The surface that this 71-residue minibinder covered on sirtuin-5, a mitochondrial NAD-dependent protein deacylase, was a patchwork of helices and loops, with exposed nonpolar side chains set among polar and charged ones. All structures were generated by modelling, and their effects on binding were predicted rather than measured.

Target sequence: MRPLLIAPGRFISQLCCRRKPPASPQSKICLTMARPSSNMADFRKCFANAKHIAIISGAGVSAESGVPTFRGAGGYWRKWQAQDLATPQAFARNPSQVWEFYHYRREVMRSKEPNPGHLAIAQCEARLRDQGRRVVVITQNIDELHRKAGTKNLLEIHGTLFKTRCTSCGTVAENYRSPICPALAGKGAPEPETQDARIPVDKLPRCEEAGCGGLLRPHVVWFGENLDPAILEEVDRELALCDLCLVVGTSSVVYPAAMFAPQVASRGVPVAEFNMETTPATDRFRFHFPGPCGKTLPEALAPHETERTS

Starting binder sequence: MLSEEEYIKFMAEWFYDLFKYYKDSGLDIYNKLKLDIDNISKEDFLKEYRKAYKETGGGSLTSIIKKFLYD

Predicted complex (target, then binder):
């Protein structure tokens, strides 16, 4: 069994690099004869008619709230990047170091807030719900900012910083403690010269289930690990049912959009990209809106004049 | 609405173009690919994709794409 080669998480590290996309190959079908539109009025017509909107949310949405990714140029915690630490192997070798890294990431979130993109999505969900219309967010992000903004229909495909999983009994629990355990208080400093805290394993976060006491890990998907099949089945169901799909804060040639959005487009359903790229990632999607999601989504998801109480 | 065969063709062509993009961009994930994307035609890749689709019973894209990657 080779979990490192099974899990899409390894695929994610390779796909998350910000790169200038190449020109998309020309398709033989009329969908590829025209470039994606940036016409907001045309998008707004699709939005007004949509009954089931799927929103694929990537790292760019979190980045607009100042959440560090530890990926790409300058994305370091001490001397490492996420792909060095977010692995089962790194946890097995040095659980204290990995917990310092995730403790830091948890503590950083105390000062981070949802941005107007997160809020626009959550407010849209609530408004459309009153009209019998569905919005679901499928996010790779582990920071819970969609949840903090008020999103209820949320698929966190990589888990969250604020859940733990016991390595002995498998129990998953919410955990918002700051610090998550006493030994981590004041630890996790990101500067390159910071020495490892070298916390004994019995002082790292421990399972509170009666009779267990096992070592906890962050309930996140690490590089080389499988995504939860039940969550993936829910994702597949939502993508099969939606009549509008948004790809926000990421490119459609980057995981997870590269695995999800084409399924929607193959049904002839409009896909709209909202990201910082100045040109579309592909000719196969209906719309592309360049710019920060916090600027483009409030307009895109605002109430449409044709909306009525259901 | 696409038939099952039209869906398979759409997705195969999507992944063919995506794997070429990964090769041209120098991404490490390409080194895990069992195929040399420059030495297989789009039509031959479609045959392989259709085979993988059927072997997974029309399963998830992750399951299908895993068949093209080394362990």
């Amino acid at each position: 069994m080779r979990p490192l080669l099974i899990a899409p998480g390894r695929f994610i590290s390779q796909l998350c690099c910000r790169r200038k996309p190449p020109a998309s190959p020309q398709s033989k079908i009329c969908l590829t004869m025209a470039r994606p539109s940036s016409n907001m009025a045309d998008f707004r017509k699709c939005f007004a008619n949509a009954k089931h909107i799927a929103i694929i949310s990537g790292a760019g949405v979190s980045a607009e709230s100042g959440v560090p990714t530890f990926r790409g140029a300058g994305g370091y915690w001490r001397k490492w990047q996420a792909q060095d630490l977010a692995t089962p192997q790194a946890f097995a070798r040095n659980p204290s170091q990995v917990w310092e890294f995730y403790h830091y990431r948890r503590e950083v979130m105390r000062s981070k807030e949802p941005n107007p993109g997160h809020l626009a999505i959550a407010q849209c969900e609530a408004r459309l719900r009153d009209q019998g219309r569905r919005v679901v967010v499928i996010t790779q992000n582990i920071d819970e900012l969609h949840r903090k903004a008020g999103t209820k229909n949320l698929l966190e495909i990589h888990g969250t910083l604020f859940k733990t999983r016991c390595t002995s009994c498998g129990t998953v629990a919410e955990n918002y403690r700051s610090p998550i355990c006493p030994a981590l208080a004041g630890k996790g400093a990101p500067e390159p010269e910071t020495q490892d805290a070298r916390i004994p394993v019995d002082k790292l976060p421990r399972c509170e289930e009666a009779g267990c006491g096992g070592l906890l890990r962050p309930h996140v998907v690490w590089f080389g690990e499988n995504l939860d099949p039940a969550i993936l089945e829910e994702v597949d169901r939502e993508l099969a049912l939606c009549d509008l799909c948004l790809v926000v804060g990421t490119s459609s040639v980057v995981y997870p959009a590269a695995m999800f959005a084409p399924q929607v487009a193959s049904r002839g359903v409009p896909v709209a990209e909202f990201n910082m790229e100045t040109t579309p990632a592909t000719d196969r999607f209906r719309f592309h809106f360049p710019g920060p999601c916090g600027k483009t989504l409030p307009e895109a998801l605002a109430p449409h004049e044709t909306e009525r109480t259901s | 609405m696409l038939s099952e065969e039209e869906y398979i063709k759409f997705m195969a062509e999507w992944f063919y173009d995506l794997f070429k993009y990964y090769k041209d961009s120098g991404l490490d994930i390409y080194n895990k690919l069992k195929l040399d994307i420059d030495n297989i035609s789009k039509e031959d890749f479609l045959k392989e994709y259709r085979k993988a689709y059927k072997e997974t019973g029309g399963g998830s894209l992750t399951s299908i794409i895993k068949k093209f990657l080394y362990d």

At the start, the binder's first helix supplied most of the interface. Its Tyr7, Phe10, Met11, Trp14 and Phe15 covered the target's helical stretch from Ala258 to Ser266, its Leu18 and Tyr21 lay against target Val253, and its Asp17 paired with target Arg284. From the fourth helix, binder Leu61 reached target Met259 and Gln263, while several other residues met the target's N-terminal segment.

The first round combined Phe10Tyr and Leu27Tyr, and the pair was predicted to be beneficial. In the first helix, Phe10 had rested against target Pro262, Ala265, Ser266 and Arg284, and tyrosine kept all but the arginine. Loop position 27 remained peripheral, grazing target Gln14 and Arg19 as leucine and target Arg19, Lys20 and Val254 as tyrosine. The binder also shifted, and its Tyr22 gained a hydrogen bond to the backbone of target Val253. That bond may explain the gain, although neither substitution could be credited alone. Both were carried forward in the incumbent, the best design so far.

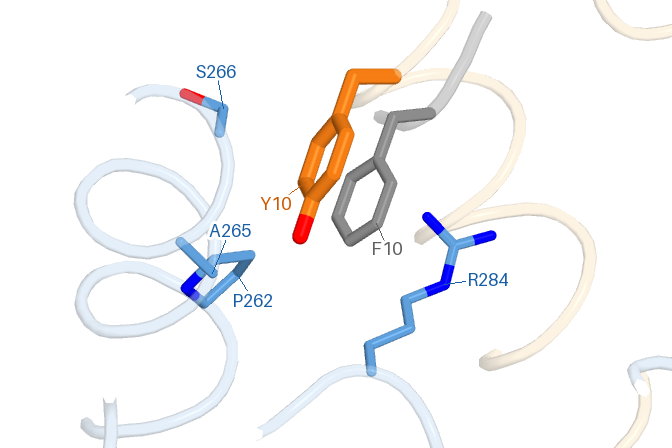
Phe10Tyr beside target Pro262, Ala265, Ser266 and Arg284, with the old side chain in gray, the new one in orange and the target's residues in blue. These views use one predicted model apiece and draw its polar contacts as dashes; the text counts only contacts that most of the models share.

Tyr27Pro and Thr62Pro came next and were predicted to be severely damaging. Tyr27 had only brushed the target, whereas Thr62, in the fourth helix, lay against target Phe11 and Ile12. The variant could not be placed reliably, so there were no new contacts to read. Proline lacks an amide hydrogen and restricts the backbone, and it could have distorted the helix, the loop or both.

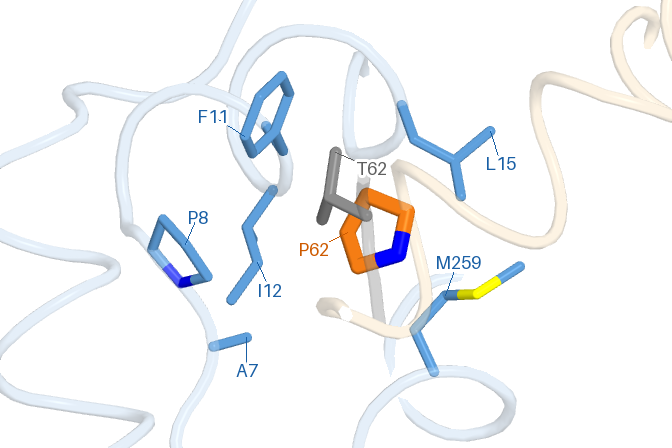
Thr62Pro with target Pro8, Phe11, Ile12, Leu15 and Met259.

With Gly26Pro and Lys66Arg, predicted binding was much weaker. Loop residue Gly26 had skimmed target Pro21, and Lys66 in the fourth helix had leaned on target Phe11. No convincing complex emerged after the change. Glycine can adopt turn conformations closed to proline, which made the loop a reasonable suspect, but arginine's broader tip may also have fitted poorly beside the phenylalanine.

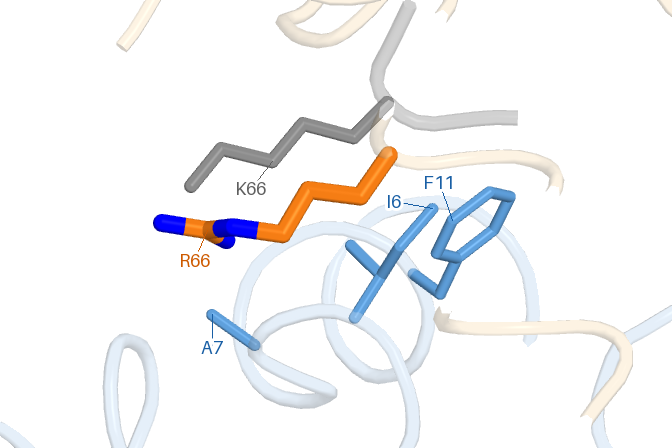
Lys66Arg near target Ile6, Ala7 and Phe11.

The fourth round paired Leu2Asp with Tyr27Val, which was expected to hurt badly. Binder Leu2 had sat against target Ser266, and aspartate replaced that nonpolar cover with a charge that is costly to shield from water. Valine put a branch close to the backbone of the loop at position 27. Either might have mattered, but with the variant's position uncertain, the cause stayed open.

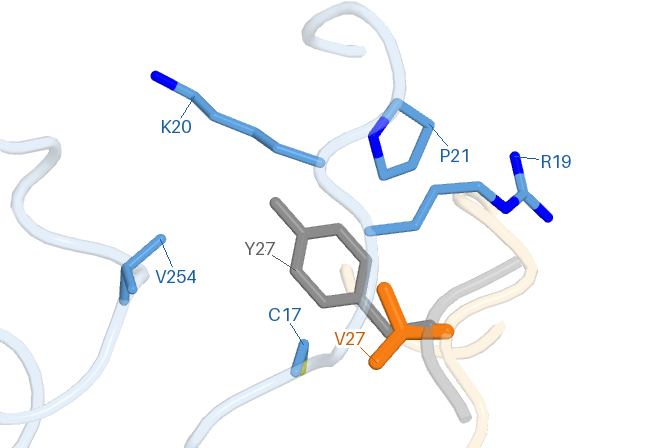
Tyr27Val, overlaid on the earlier design's pose, with target Arg19, Lys20, Pro21 and Val254.

The variant carrying Asp28Glu and Ser63Glu was predicted to bind more tightly and became the incumbent. Asp28, in the second helix, had formed a salt bridge with target Arg18, yet the longer glutamate held no lasting contact. Position 63, in the fourth helix, had none before or after. The binder settled differently, bringing its Tyr27 against target Arg18. Tyrosine rings often pack well on arginine, but trading a salt bridge for that contact did not clearly account for the improvement.

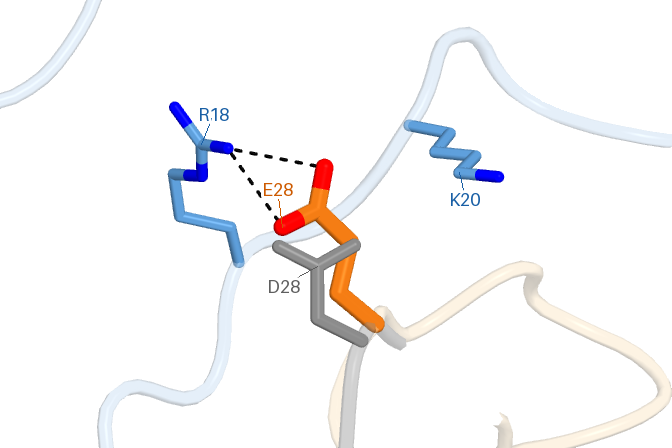
Asp28Glu alongside target Arg18 and Lys20.

Asp24Phe together with Glu28Asp was predicted to be strongly deleterious. Neither binder position had engaged the target consistently in the incumbent, and the variant found no dependable binding mode. Aspartate at 28 had been compatible with a defined complex earlier, so suspicion fell more on Phe24, which put a large hydrophobic ring in place of a charge in the first helix. Lost contacts offered no explanation.

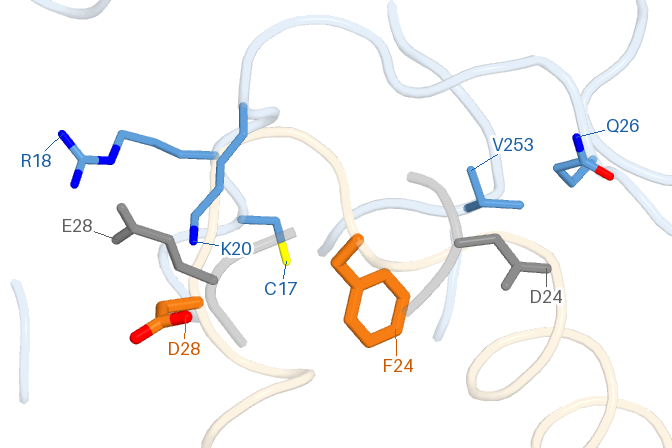
Asp24Phe and Glu28Asp, superimposed on the earlier design's pose, near target Cys17, Arg18, Lys20 and Val253.

In the seventh round, Trp14Phe and Leu61Asp gave a design predicted to bind far more weakly. Binder Trp14 had donated a hydrogen bond to the backbone of target Ala258 while nestling against target Pro262, Arg284 and Phe285. Phenylalanine is smaller and has no such donor. Binder Leu61 had touched target Leu5, Met259 and Gln263, none of which offered a positive charge to balance aspartate. Both changes were plausible reasons why the binder no longer docked convincingly.

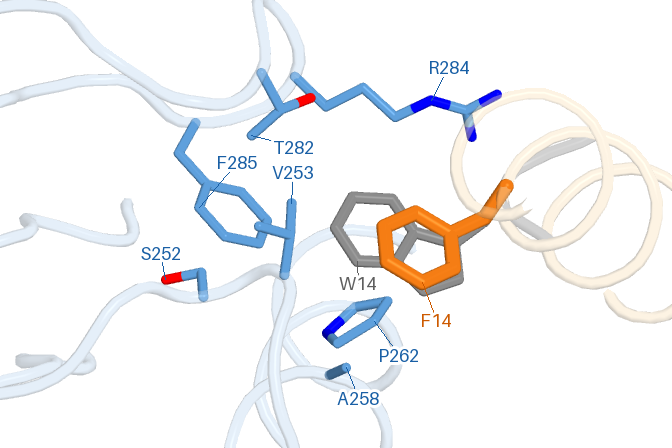
Trp14Phe, laid onto the earlier design's pose, among target Ala258, Pro262, Arg284 and Phe285.

Leu2Tyr and Gly26Ser were expected to hurt considerably. Leu2 had still rested on target Ser266, while Gly26 had no regular partner, and the variant's placement was unresolved. Each position had now been changed in two unfavorable pairs. This was consistent with a preference for leucine near the binder's N terminus and for a flexible glycine in the loop, without establishing either.

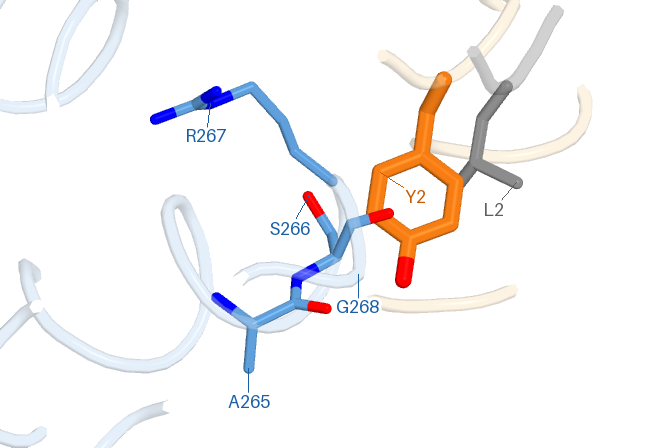
Leu2Tyr, set on the earlier design's pose, beside target Ala265, Ser266, Arg267 and Gly268.

Two neighbors in the first helix then changed, Asp17Asn and Leu18Tyr, and predicted binding was far weaker. Asparagine removed the charge behind the salt bridge to target Arg284, and tyrosine put a longer, rigid ring where leucine had fitted against target Val253. No trustworthy arrangement was found, so lost attraction and crowding both remained possible causes.

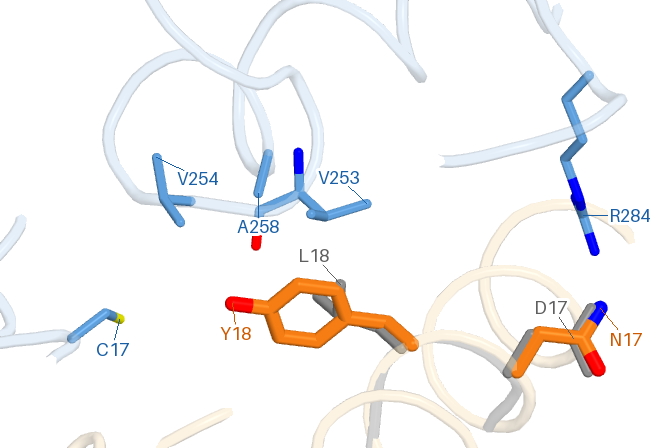
Leu18Tyr and Asp17Asn, overlaid on the earlier design's pose, with target Val253, Val254, Ala258 and Arg284.

The tenth round, Ile29Phe with Lys66Thr, was predicted to be deleterious. In the second helix, phenylalanine met target Leu15 just as isoleucine had, gaining no new partner for its extra bulk. Threonine at binder position 66 lost the contact that lysine had made with target Phe11. The shorter reach was the more visible explanation, though a poorer fit of the ring could not be excluded.

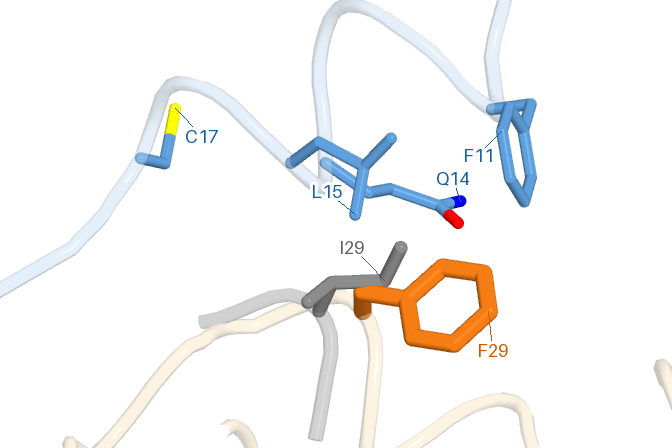
Ile29Phe next to target Phe11, Gln14, Leu15 and Cys17.

Leu61Ser and Thr62Val, adjacent in the fourth helix, were predicted to be highly advantageous. Leu61 had simply lain against target Leu5, Met259 and Gln263. Serine stayed in contact with target Met259 and formed hydrogen bonds to its backbone and to target Gln263. Binder position 62 left target Phe11 and Ile12 and, as valine, entered a hydrophobic cluster of target Leu227, Leu232, Met259 and Phe260. Valine is nearly the shape of threonine, with a methyl in place of the hydroxyl, so the pair probably matched each site's chemistry better, putting a hydroxyl by polar groups and hydrocarbon in the cluster.

The binder moved as well. Its Tyr7 gained contact with target Gln263 and its Lys66 hydrogen-bonded to target Asn226, while its Tyr27 left target Arg18. The two substitutions could not be weighed separately, and both passed into the new incumbent.

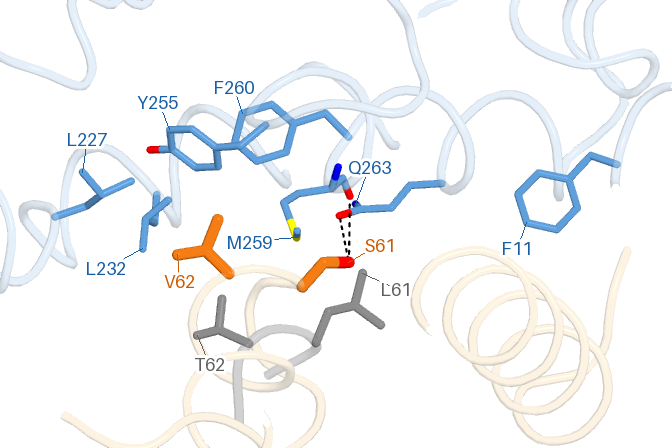
Thr62Val and Leu61Ser with target Leu227, Leu232, Met259, Phe260 and Gln263.

Against this incumbent, Trp14Tyr with Ile37Met was expected to hurt. Tyrosine preserved the hydrogen bond to the backbone of target Ala258 and the packing with target Pro262 and Arg284, but it no longer reached target Thr282 or Phe285. The pose changed, and binder Tyr10 slipped off target Pro262. Loop position 37 had no persistent target contact in either form, so the smaller ring at 14 was the likelier cause.

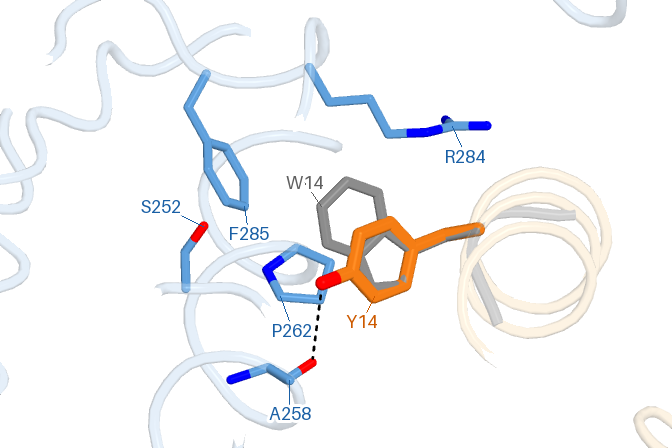
Trp14Tyr, with the old binder laid onto the new pose, near target Ala258, Pro262, Arg284 and Phe285.

When Trp14Tyr was paired with Phe15Met, the result was predicted to be very damaging. Besides shrinking the ring at 14, this replaced the flat face that binder Phe15 presented to target Met259 with a flexible chain. The complex was now poorly defined. Since Tyr14 had allowed a defined complex in the preceding round, Met15 probably added to the harm, although it was not tested alone.

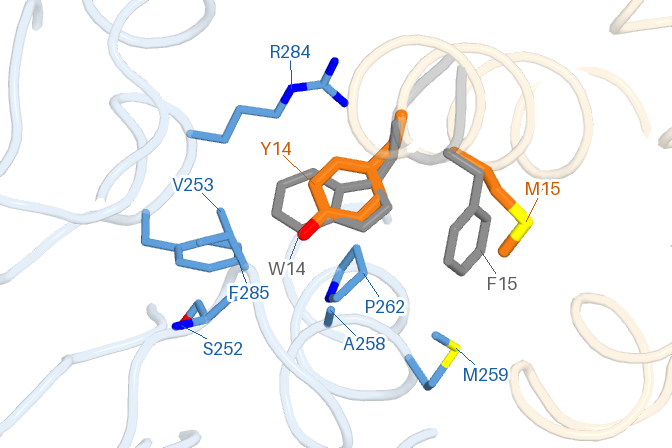
Trp14Tyr and Phe15Met, superimposed on the earlier design's pose, with target Ala258, Met259, Pro262 and Phe285.

The design bearing Trp14Phe and Tyr27Asp was predicted to bind much more weakly. Tyr27 had no stable target contact by then, whereas Trp14 joined its hydrogen bond to packing against target Pro262, Thr282, Arg284 and Phe285. As in the earlier variant with Phe14, the binder could not be positioned with any assurance. Losing both the indole's donor and its breadth would fit those results, though the new charge in the loop might have contributed.

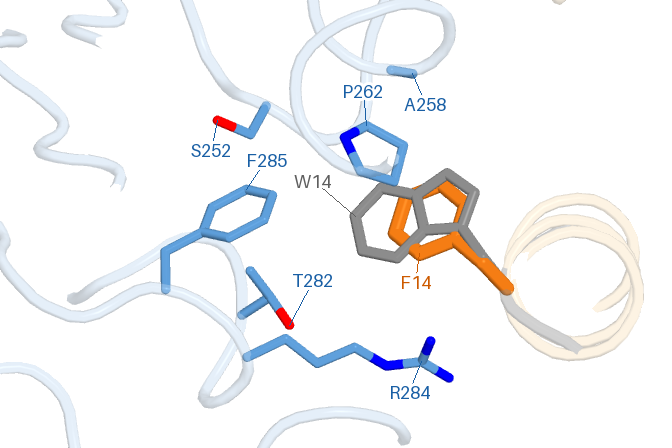
Trp14Phe, set on the earlier design's pose, beside target Ala258, Pro262, Thr282, Arg284 and Phe285.

Phe15Met and Val62Ala were predicted to be strongly deleterious. Both original side chains had touched target Met259, and Val62 had also met target Leu227, Leu232 and Phe260. Alanine would presumably underfill that cluster while methionine loosened the packing next to it, but there was no reliable model of the complex to confirm this.

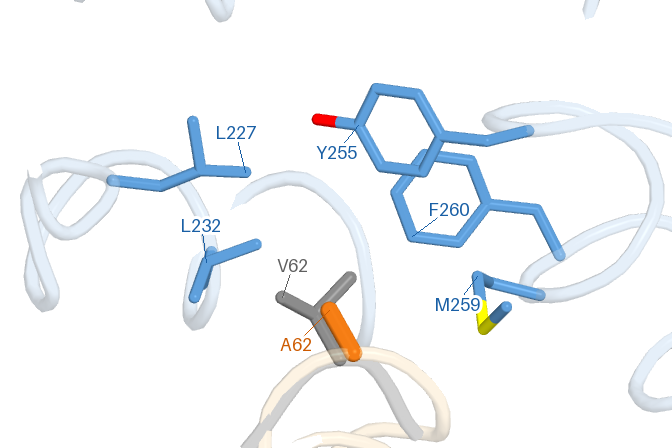
Val62Ala, overlaid on the earlier design's pose, among target Leu227, Leu232, Tyr255, Met259 and Phe260.

The best design overall was the one from the eleventh round, predicted to bind far more tightly than the start. It carried Phe10Tyr, Leu27Tyr, Asp28Glu, Leu61Ser, Thr62Val and Ser63Glu.

Final binder sequence: MLSEEEYIKYMAEWFYDLFKYYKDSGYEIYNKLKLDIDNISKEDFLKEYRKAYKETGGGSSVEIIKKFLYD

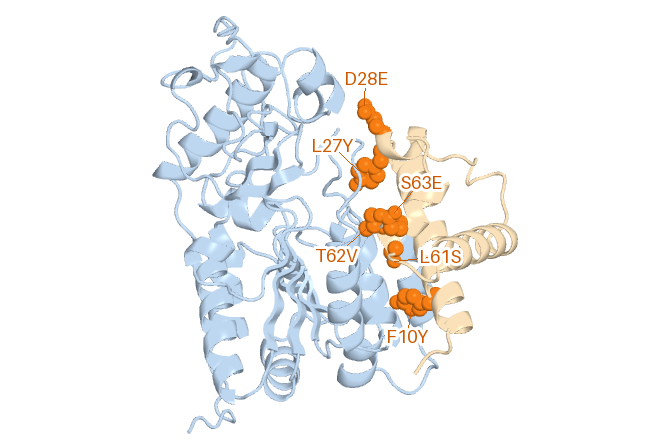
The whole final complex, with the target in pale blue, the binder in pale orange and the side chains that differ from the start as orange spheres.

The predictions favored a binder that held the target's Ala258 to Ser266 stretch with two helices, and the final interface no longer included the target's N-terminal segment. On the first helix, they favored tryptophan at 14 for its donor and broad ring, phenylalanine at 15 against target Met259, an acid at 17 opposite target Arg284, and leucine at 18 against target Val253. Binder Leu2, Tyr7, Tyr10, Met11 and Tyr21 extended the packing, and Tyr22 added a hydrogen bond to the target's backbone. On the fourth helix, they favored a small, neutral hydrogen-bonding residue at 61, valine at 62 for the hydrophobic cluster, and lysine at 66 within reach of target Asn226.

Because every substitution came with a partner, the things to avoid were less certain. The predictions went against designs with smaller rings at binder position 14, methionine at 15, asparagine at 17 alongside tyrosine at 18, aspartate at 61, proline or alanine at 62, or a replacement for Leu2 or Gly26.